# Mutating a nanobody against MntR

The target is the bacterial transcriptional regulator MntR.

Target sequence: MFESGEMYLETILILKKRNSLVRSIDIATELNFSKPSVSRAVGILKDDGYITVDASGAIELTDTGKEVAKYVYEKHKTLTQFFIEIAKVSPETAEEDACRIEHVISDETFQSLKRILEEKKI

Starting nanobody, numbered sequentially rather than by an antibody scheme: EVQLVESGGGLVQAGGSLRLSCAASGFRVGAEAMYWYRQAPGKEREWVAAILLGGLIYYADSVKGRFTISRDNSKNTVYLQMNSLKPEDTAVYYCNVRMRIRGYGFESYWGQGTQVTVSS

The two are predicted to dock like this:
């Protein structure tokens, strides 16, 4: 899974939690990306079955798209917690590092970190 | 066009309470990590509280148990409820958001600050 695709799906998930209506311009504003780049990414995600775009331009996540977006969001939250609570990293640095790492970390490594975090809380 | 406007500061006696507000425009507070910092005279700006993605909330040790960060998405506003104030809490309080830019980095946006003065 390439980084940019996950970033778009995660962003759509977050925007849908705030608003019932999400369009390409909302994504471009949120990510501070160019309109052509966003249009191309939306087209790819639609063609690959991660999102739908209706006649009005409204974007929805498919079930497959939701699964990917929710997992990326979980990785973001868990990695941020791990960096702050275990590694004692400042919240702003942890947030930024989590944003980058969530897209490249293997499932095995993530699940191991999650397990460590859960054990420390007990 | 990202803007943050703090309000609610003032003079209060030790043991008192204040609620700071940070009204945001140009983005939705529910979609970004939001921070409170403070800067006392002659000191470096220090982190106070954070409300992160996923609703994670953290506080600096010096304020834990006394301060509460929250947000109201309908008003696009973040709050800092400050109870049991001490003279050591005297500072200018700043609201901060860190936003992704172009997929490569983050840009920090700050409010103008609001003065909190706690007298003994």
């Amino acid at each position: 899974m390439f980084e940019s695709g996950e970033m778009y799906l995660e962003t759509i998930l977050i925007l849908k939690k705030r608003n019932s209506l999400v369009r390409s311009i909302d994504i471009a504003t949120e990510l501070n990306f160019s309109k052509p780049s966003v249009s191309r990414a939306v087209g790819i995600l639609k063609d690959d079955g991660y999102i739908t775009v209706d006649a009005s331009g409204a974007i929805e996540l498919t079930d497959t798209g939701k699964e990917v977006a929710k997992y990326v969001y979980e990785k973001h939250k868990t990695l941020t917690q791990f960096f702050i609570e275990i590694a004692k990293v400042s919240p702003e640095t942890a947030e930024e590092d989590a944003c980058r790492i969530e897209h490249v970390i293997s499932d095995e490594t993530f699940q191991s970190l999650k397990r460590i975090l859960e054990e420390k809380k007990i | 066009e990202v803007q943050l406007v703090e309000s609610g500061g003032g003079l209060v006696q030790a043991g008192g309470s204040l609620r700071l507000s940070c009204a945001a425009s140009g983005f939705r507070v529910g979609a970004e990590a939001m921070y409170w910092y403070r800067q006392a005279p002659g000191k470096e700006r220090e982190w106070v509280a954070a409300i992160l993605l996923g609703g994670l909330i953290y506080y600096a040790d010096s304020v834990k148990g006394r301060f509460t960060i929250s947000r109201d998405n309908s008003k696009n506003t973040v709050y800092l409820q400050m109870n049991s104030l001490k003279p050591e809490d005297t500072a200018v309080y700043y609201c901060n958001v860190r936003m992704r830019i172009r997929g490569y980095g983050f840009e920090s946006y700050w409010g103008q600050g609001t003065q909190v003065t706690v007298s003994s």

Every structure and outcome here is a computed prediction, and none has been tested by experiment.

## Candidate 1: E32Q/Y58S

Binding after E32Q/Y58S is predicted to be stronger than for the starting design. In the binder's CDR1, Glu32 sits close to the like charge of target Glu30, whereas neutral Gln32 hydrogen-bonds to that residue's side chain and backbone. In CDR2, Ser58 gives up the tyrosine's packing against target Ile84 and Glu85 and its hydrogen bond to Glu85. Relief of the repulsion plausibly outweighs that loss. This candidate becomes the incumbent, the design on which further mutations are made.

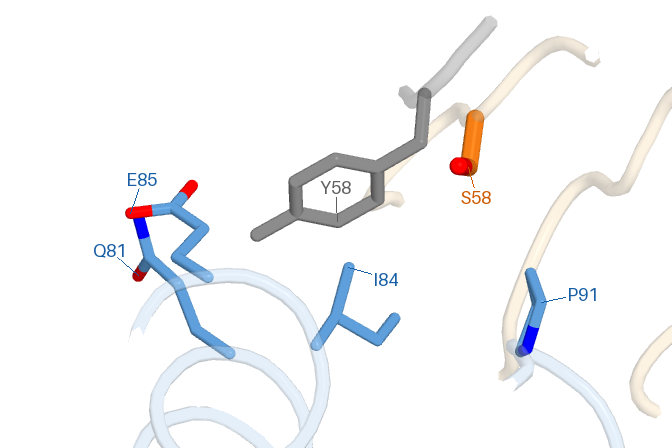
Y58S beside target Ile84, Glu85 and Pro91, with the old side chain gray, the new one orange and target residues blue. These views use one predicted model apiece and draw its polar contacts as dashes; the text follows the consensus of the predictions, so the two can differ.

## Candidate 2: R28E/Y35E/G54Y

With R28E/Y35E/G54Y, predicted binding comes out far weaker than for the incumbent. No reliable pose emerges, so only the old contacts offer clues. Binder Arg28 lies against target Glu30, and binder Tyr35 against target Pro91 and Glu92, so both new glutamates would face acids. Tyrosine at 54 also adds bulk near target Tyr73 and Lys77.

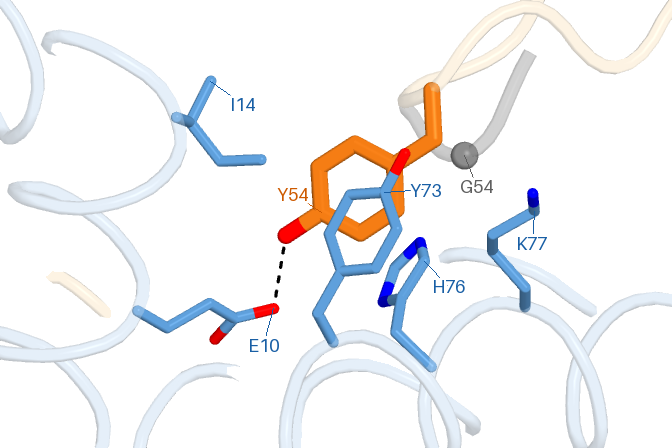
G54Y with target Tyr73, His76 and Lys77.

## Candidate 3: L56F/I101E/F106L

Summed up briefly, the prediction for L56F/I101E/F106L is much worse. The nanobody cannot be placed with confidence. In the incumbent, Leu56 rests on target Gln81, and Phe106 in CDR3 covers target Glu96, Cys99 and Arg100. Reshaping either side chain could spoil the fit, while binder Ile101, which only grazes target Asn32, has little contact to lose.

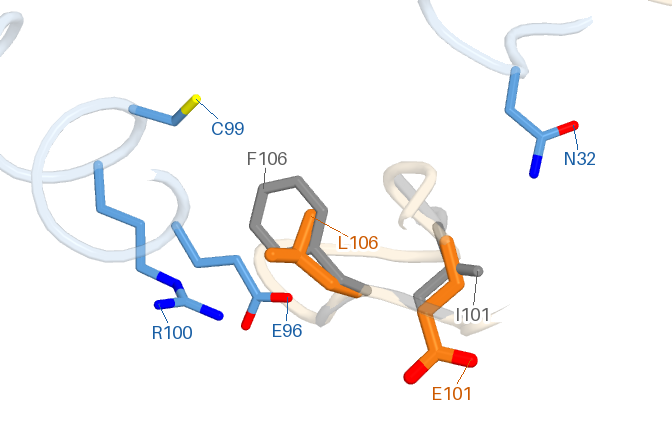
F106L and I101E laid onto the incumbent's pose, with target Asn32, Glu96, Cys99 and Arg100.

## Candidate 4: R98Q/F106R

With R98Q/F106R in place, affinity is expected to decrease sharply. The binding geometry becomes uncertain. Glutamine lacks the charge that lets binder Arg98 form a salt bridge with target Glu96, and arginine replaces the aromatic ring at 106 with a flexible, charged chain. Either could undermine the hold of CDR3 on this helix.

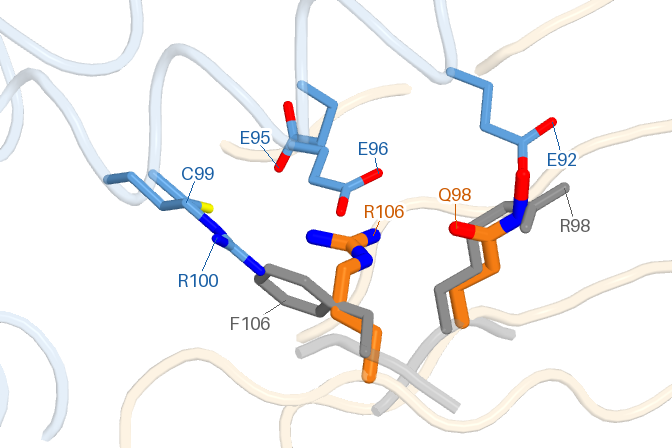
F106R and R98Q with target Glu92, Glu96, Cys99 and Arg100.

## Candidate 5: A33S/R98K/R100Y

Binding after A33S/R98K/R100Y is modelled as far weaker, with no dependable pose. In the incumbent, Ala33 sits against target Glu95, while binder Arg100 touches target Met7 and makes a backbone hydrogen bond with target Asn32. Lysine keeps the positive charge at 98, so that charge alone appears insufficient to preserve the complex.

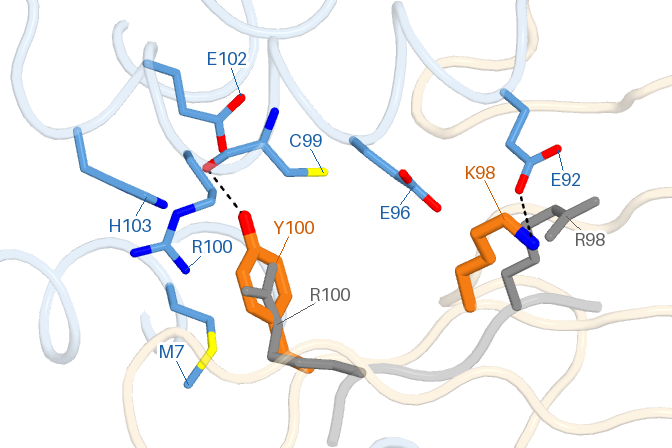
R100Y and R98K with target Met7, Glu92 and Glu96.

## Candidate 6: R28N/S58Y/I101V

With R28N/S58Y/I101V, computed binding comes out stronger than for the incumbent. Binder Asn28 keeps the backbone hydrogen bond to target Glu30 and adds hydrogen bonds to target Arg18 and Glu30. An amide both donates and accepts, which suits these oppositely charged neighbours.

Restored Tyr58 recovers its contacts with target Ile84 and Glu85, while binder Val101 stays as peripheral as the isoleucine. The gain probably comes from position 28, 58 or both, and all three mutations pass into the new incumbent.

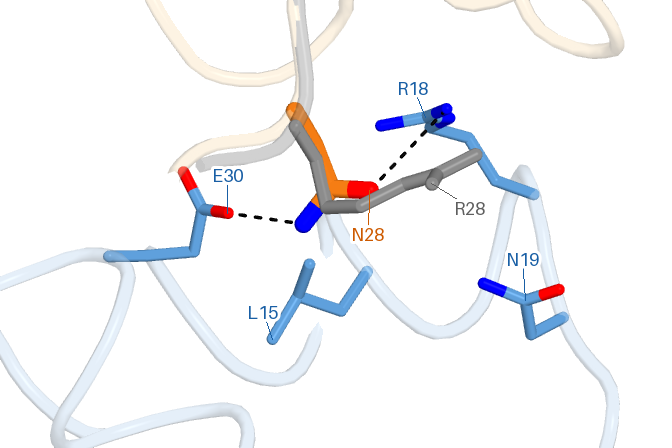
R28N with target Leu15, Arg18, Asn19 and Glu30.

## Candidate 7: Y35R/L56Y/Y104E

In short, Y35R/L56Y/Y104E is predicted to be much worse. There is no trustworthy pose to inspect. The mutations remove the ring that lies on target Pro91 and Glu92, enlarge the leucine fitted against target Lys77, Thr80 and Gln81, and put an acid in CDR3. Their effects cannot be separated.

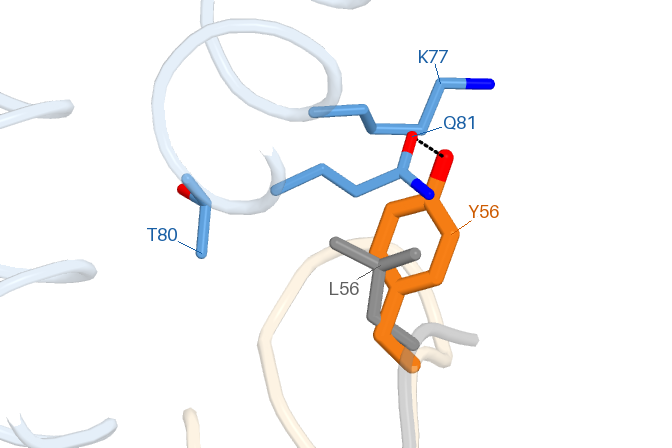
L56Y with target Lys77, Thr80 and Gln81.

## Candidate 8: N28T/Q32E/A33P

Given N28T/Q32E/A33P, affinity is expected to decrease. Binder Thr28 still touches target Arg18 but loses the asparagine's hydrogen bonds, and binder Glu32 brings back the like charge beside target Glu30. Proline at 33 meets target Glu95 as alanine does, so the lost polar network is the likelier cause.

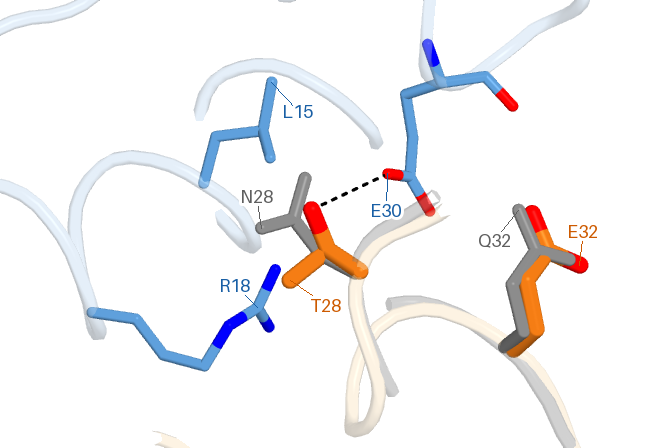
N28T and Q32E with target Leu15, Arg18 and Glu30.

## Candidate 9: N28T/Q32E/R102G

Binding after N28T/Q32E/R102G is predicted to be weaker. This time binder Thr28 does hydrogen-bond to target Glu30, and binder Arg102 has no persistent contact to lose. Suspicion therefore falls on Q32E, which again trades hydrogen bonds for repulsion.

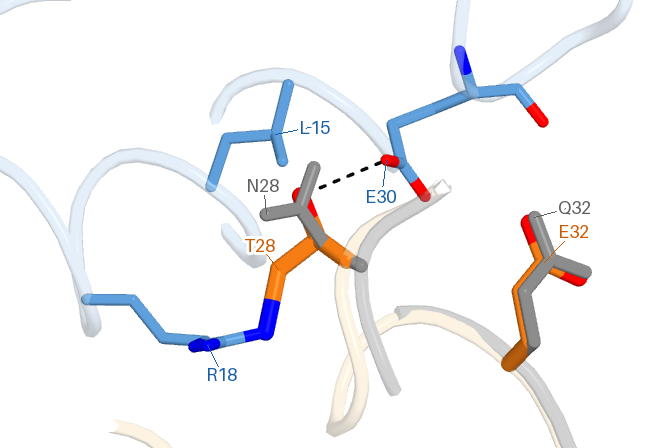
N28T and Q32E beside target Leu15, Arg18 and Glu30.

## Candidate 10: F27D/A50N/R98T

With F27D/A50N/R98T, modelled binding comes out far weaker than for the incumbent. Binder Thr98 reaches target Glu96 but cannot form the salt bridge. Position 27 stays marginal, yet its neighbour Asn28 loses its hold on target Glu30, perhaps because CDR1 shifts. New packing of binder Asn50 against target Pro91 does not appear to compensate.

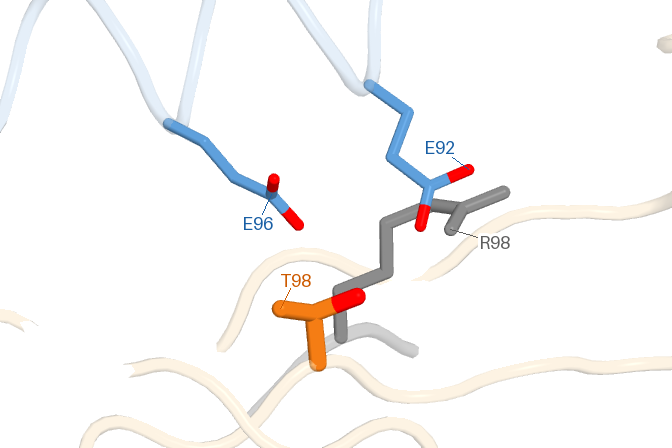
R98T with target Glu92 and Glu96.

## Candidate 11: N28T/G105S/F106Y

In a word, the prediction for N28T/G105S/F106Y is neutral. Binder Thr28 maintains hydrogen bonding to target Glu30 and adds packing with target Leu15. In CDR3, Ser105 makes no lasting contact, and Tyr106 keeps target Glu96 but leaves Cys99 and Arg100. The incumbent stays. Threonine at 28 seems tolerable, which further implicates Q32E in candidates 8 and 9.

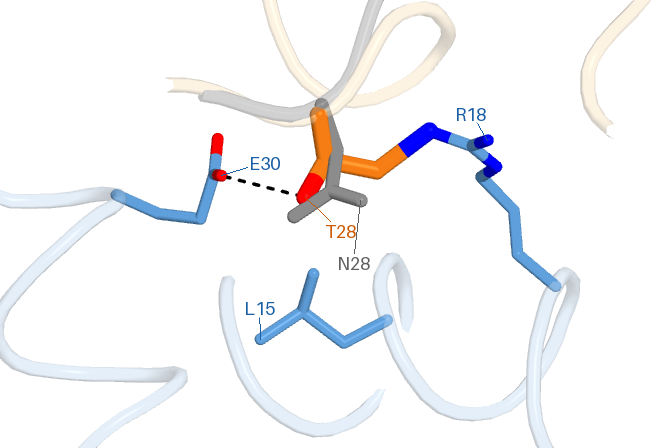
N28T with target Leu15, Arg18 and Glu30.

## Candidate 12: A31D/G54R/F106N

After A31D/G54R/F106N, affinity is expected to fall steeply. Salt bridges appear from binder Asp31 to target Arg18 and from binder Arg54 to target Glu10. However, Asp31 also approaches target Glu30, which binder Asn28 releases, and asparagine at 106 covers less of the target than phenylalanine. New salt bridges need not repay the disruption around them.

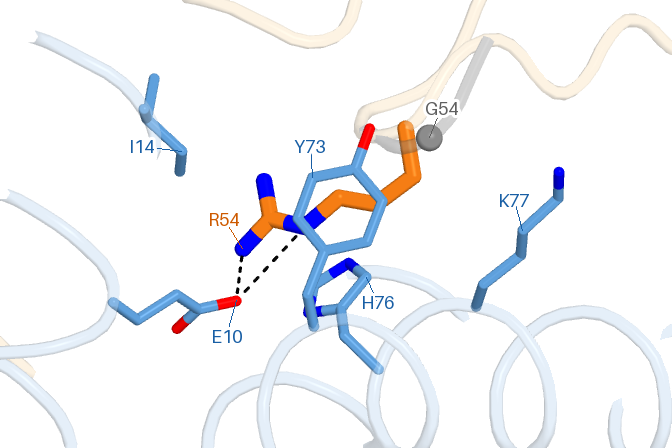
G54R with target Glu10, Tyr73, His76 and Lys77.

## Candidate 13: F27L/L52D/L56I

Binding after F27L/L52D/L56I is computed to be far weaker. Binder Asp52 brings a negative charge close to target Glu95. Isoleucine at 56, branched nearer the backbone than leucine, keeps target Gln81 but loses Lys77 and Thr80. Binder Leu27 remains marginal, while hydrogen bonds from binder Asn28, Gly54 and Tyr58 disappear. Repulsion and a poorer CDR2 fit may both contribute.

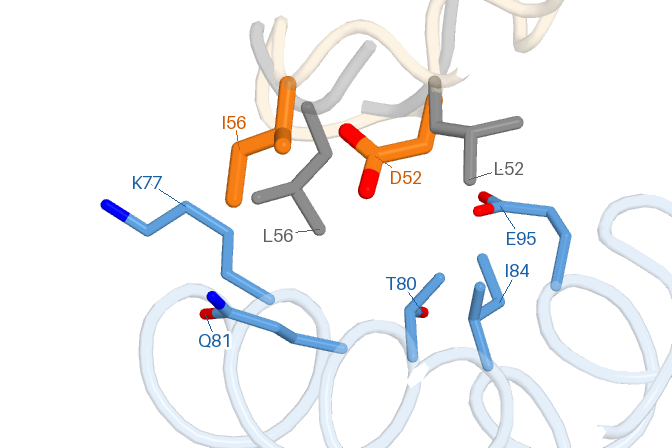
L56I and L52D with target Lys77, Thr80, Gln81 and Glu95.

## Candidate 14: G26D/G54L/F106Y

With G26D/G54L/F106Y, predicted binding comes out far below the incumbent's. Binder Leu54 nestles against target Ile14, Tyr73, His76 and Lys77 but loses the backbone hydrogen bond to Tyr73. In CDR1, Asp26 makes no stable contact and Asn28 parts from target Glu30. F106Y again reduces packing, but it also appears in neutral candidate 11, so the other mutations are likelier causes.

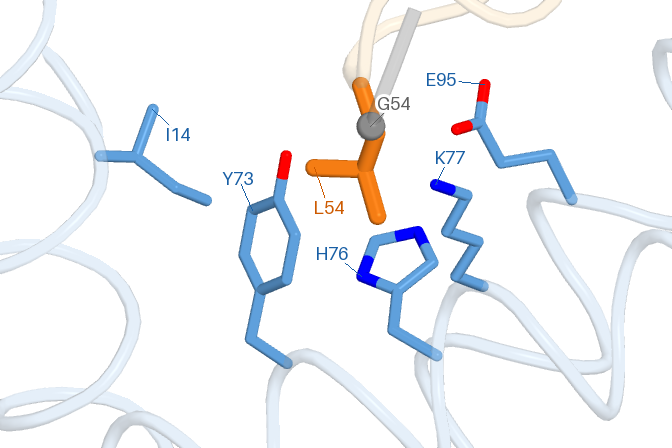
G54L with target Ile14, Tyr73, His76 and Lys77.

## Candidate 15: Y35L/F106K

The short verdict on Y35L/F106K, as modelled, is much worse. Binder Leu35 retains target Glu92 but loses Pro91. Binder Lys106 forms a salt bridge with target Glu95 while giving up packing against target Glu96 and Arg100. Broad aromatic faces may suit this helix better, despite its acidity.

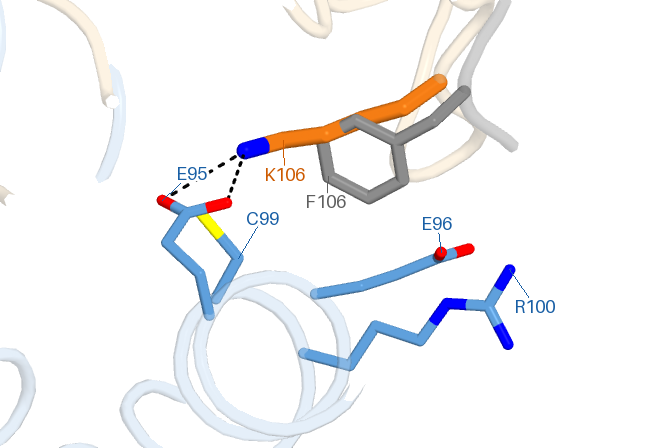
F106K with target Glu95, Glu96, Cys99 and Arg100.

## Candidate 16: Y58F/F106Y

Given Y58F/F106Y, affinity is expected to drop greatly. Binder Phe58 still lies against target Ile84 and Glu85 but lacks the hydroxyl to hydrogen-bond with Glu85, and binder Tyr106 again keeps only target Glu96. Comparison with candidate 11 points toward Y58F. Yet candidate 1 improves without that bond, so its loss does not fully explain so large a drop.

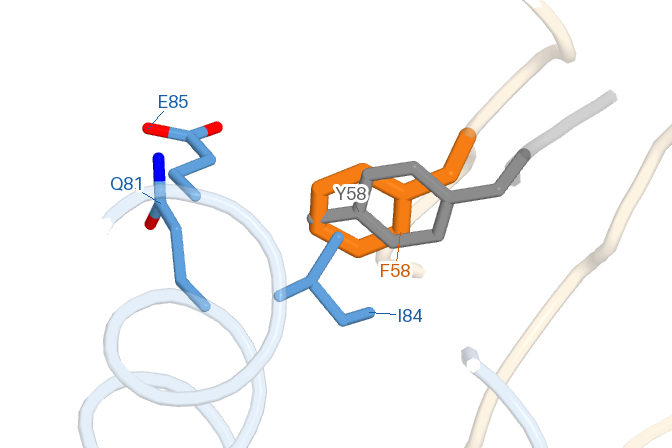
Y58F with target Gln81, Ile84 and Glu85.

## Candidate 17: Y35V/Y104F/F106L

Binding after Y35V/Y104F/F106L is predicted to be far weaker. Binder Val35 no longer engages target Pro91 or Glu92. In CDR3, Phe104 meets target His103 but loses the backbone hydrogen bond to target Arg100, which binder Leu106 also fails to cover. Shrinking the aromatics at 35 and 106 is again a plausible cause.

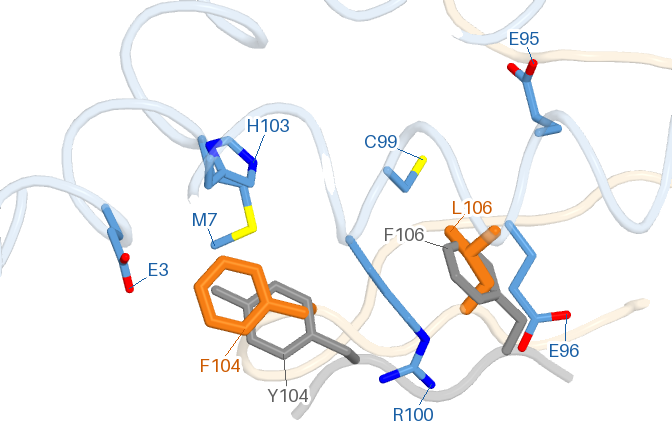
Y104F and F106L with target Glu96, Cys99, Arg100 and His103.

## Candidate 18: L53S/G54A/G55D

With L53S/G54A/G55D, computed binding comes out stronger than for the incumbent. Binder Ser53 replaces leucine's packing against target His76 with hydrogen bonds to target His76 and Glu95. Binder Ala54 adds packing with target Tyr73 and Lys77 and, unlike arginine or leucine, preserves the backbone hydrogen bond to Tyr73. Binder Asp55 forms a salt bridge with target Arg18 from a previously unengaged position. Each could contribute, and all three are kept.

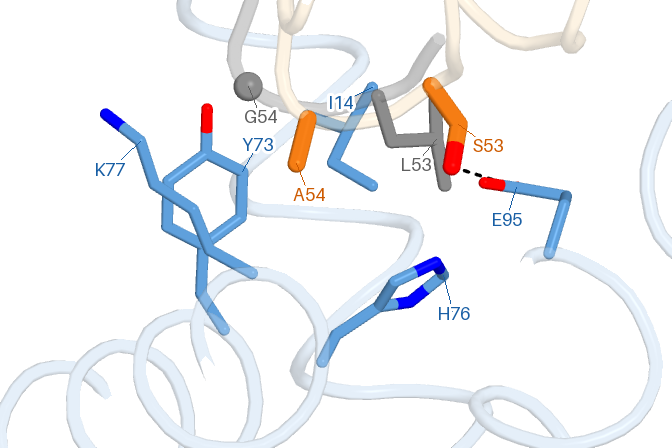
L53S and G54A with target Tyr73, His76, Lys77 and Glu95.

## The design with R28N/E32Q/L53S/G54A/G55D/I101V

Candidate 18 is the best overall, with a confidently modelled interface and predicted binding far stronger than at the start.

Final sequence: EVQLVESGGGLVQAGGSLRLSCAASGFNVGAQAMYWYRQAPGKEREWVAAILSADLIYYADSVKGRFTISRDNSKNTVYLQMNSLKPEDTAVYYCNVRMRVRGYGFESYWGQGTQVTVSS

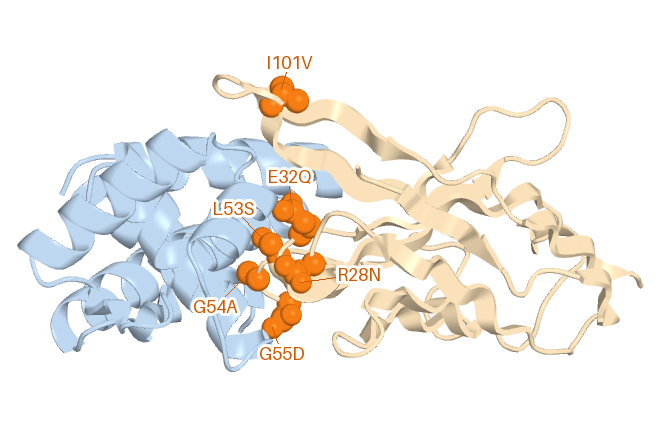
The whole final complex, with the target pale blue, the binder pale orange and side chains that differ from the start as orange spheres.

## What MntR wants from a binder

In CDR1, the predictions favor neutral hydrogen-bonding side chains facing target Glu30: glutamine at 32 and asparagine, or perhaps threonine, at 28. In CDR2, they favor small residues at 53 and 54, an aspartate at 55 to pair with target Arg18, leucine at 56, and tyrosine at 58 against target Ile84 and Glu85.

Along the target helix from Pro91 to Arg100, the favored binder residues are aromatic Tyr35 and Phe106, with Arg98 supplying a salt bridge to target Glu96.

The predictions disfavor acids beside target Glu30, Glu92 or Glu95, bulky residues at binder position 54, and giving up aromatic packing for a new charge pair. Because every candidate combines mutations, these preferences remain inferences about individual positions.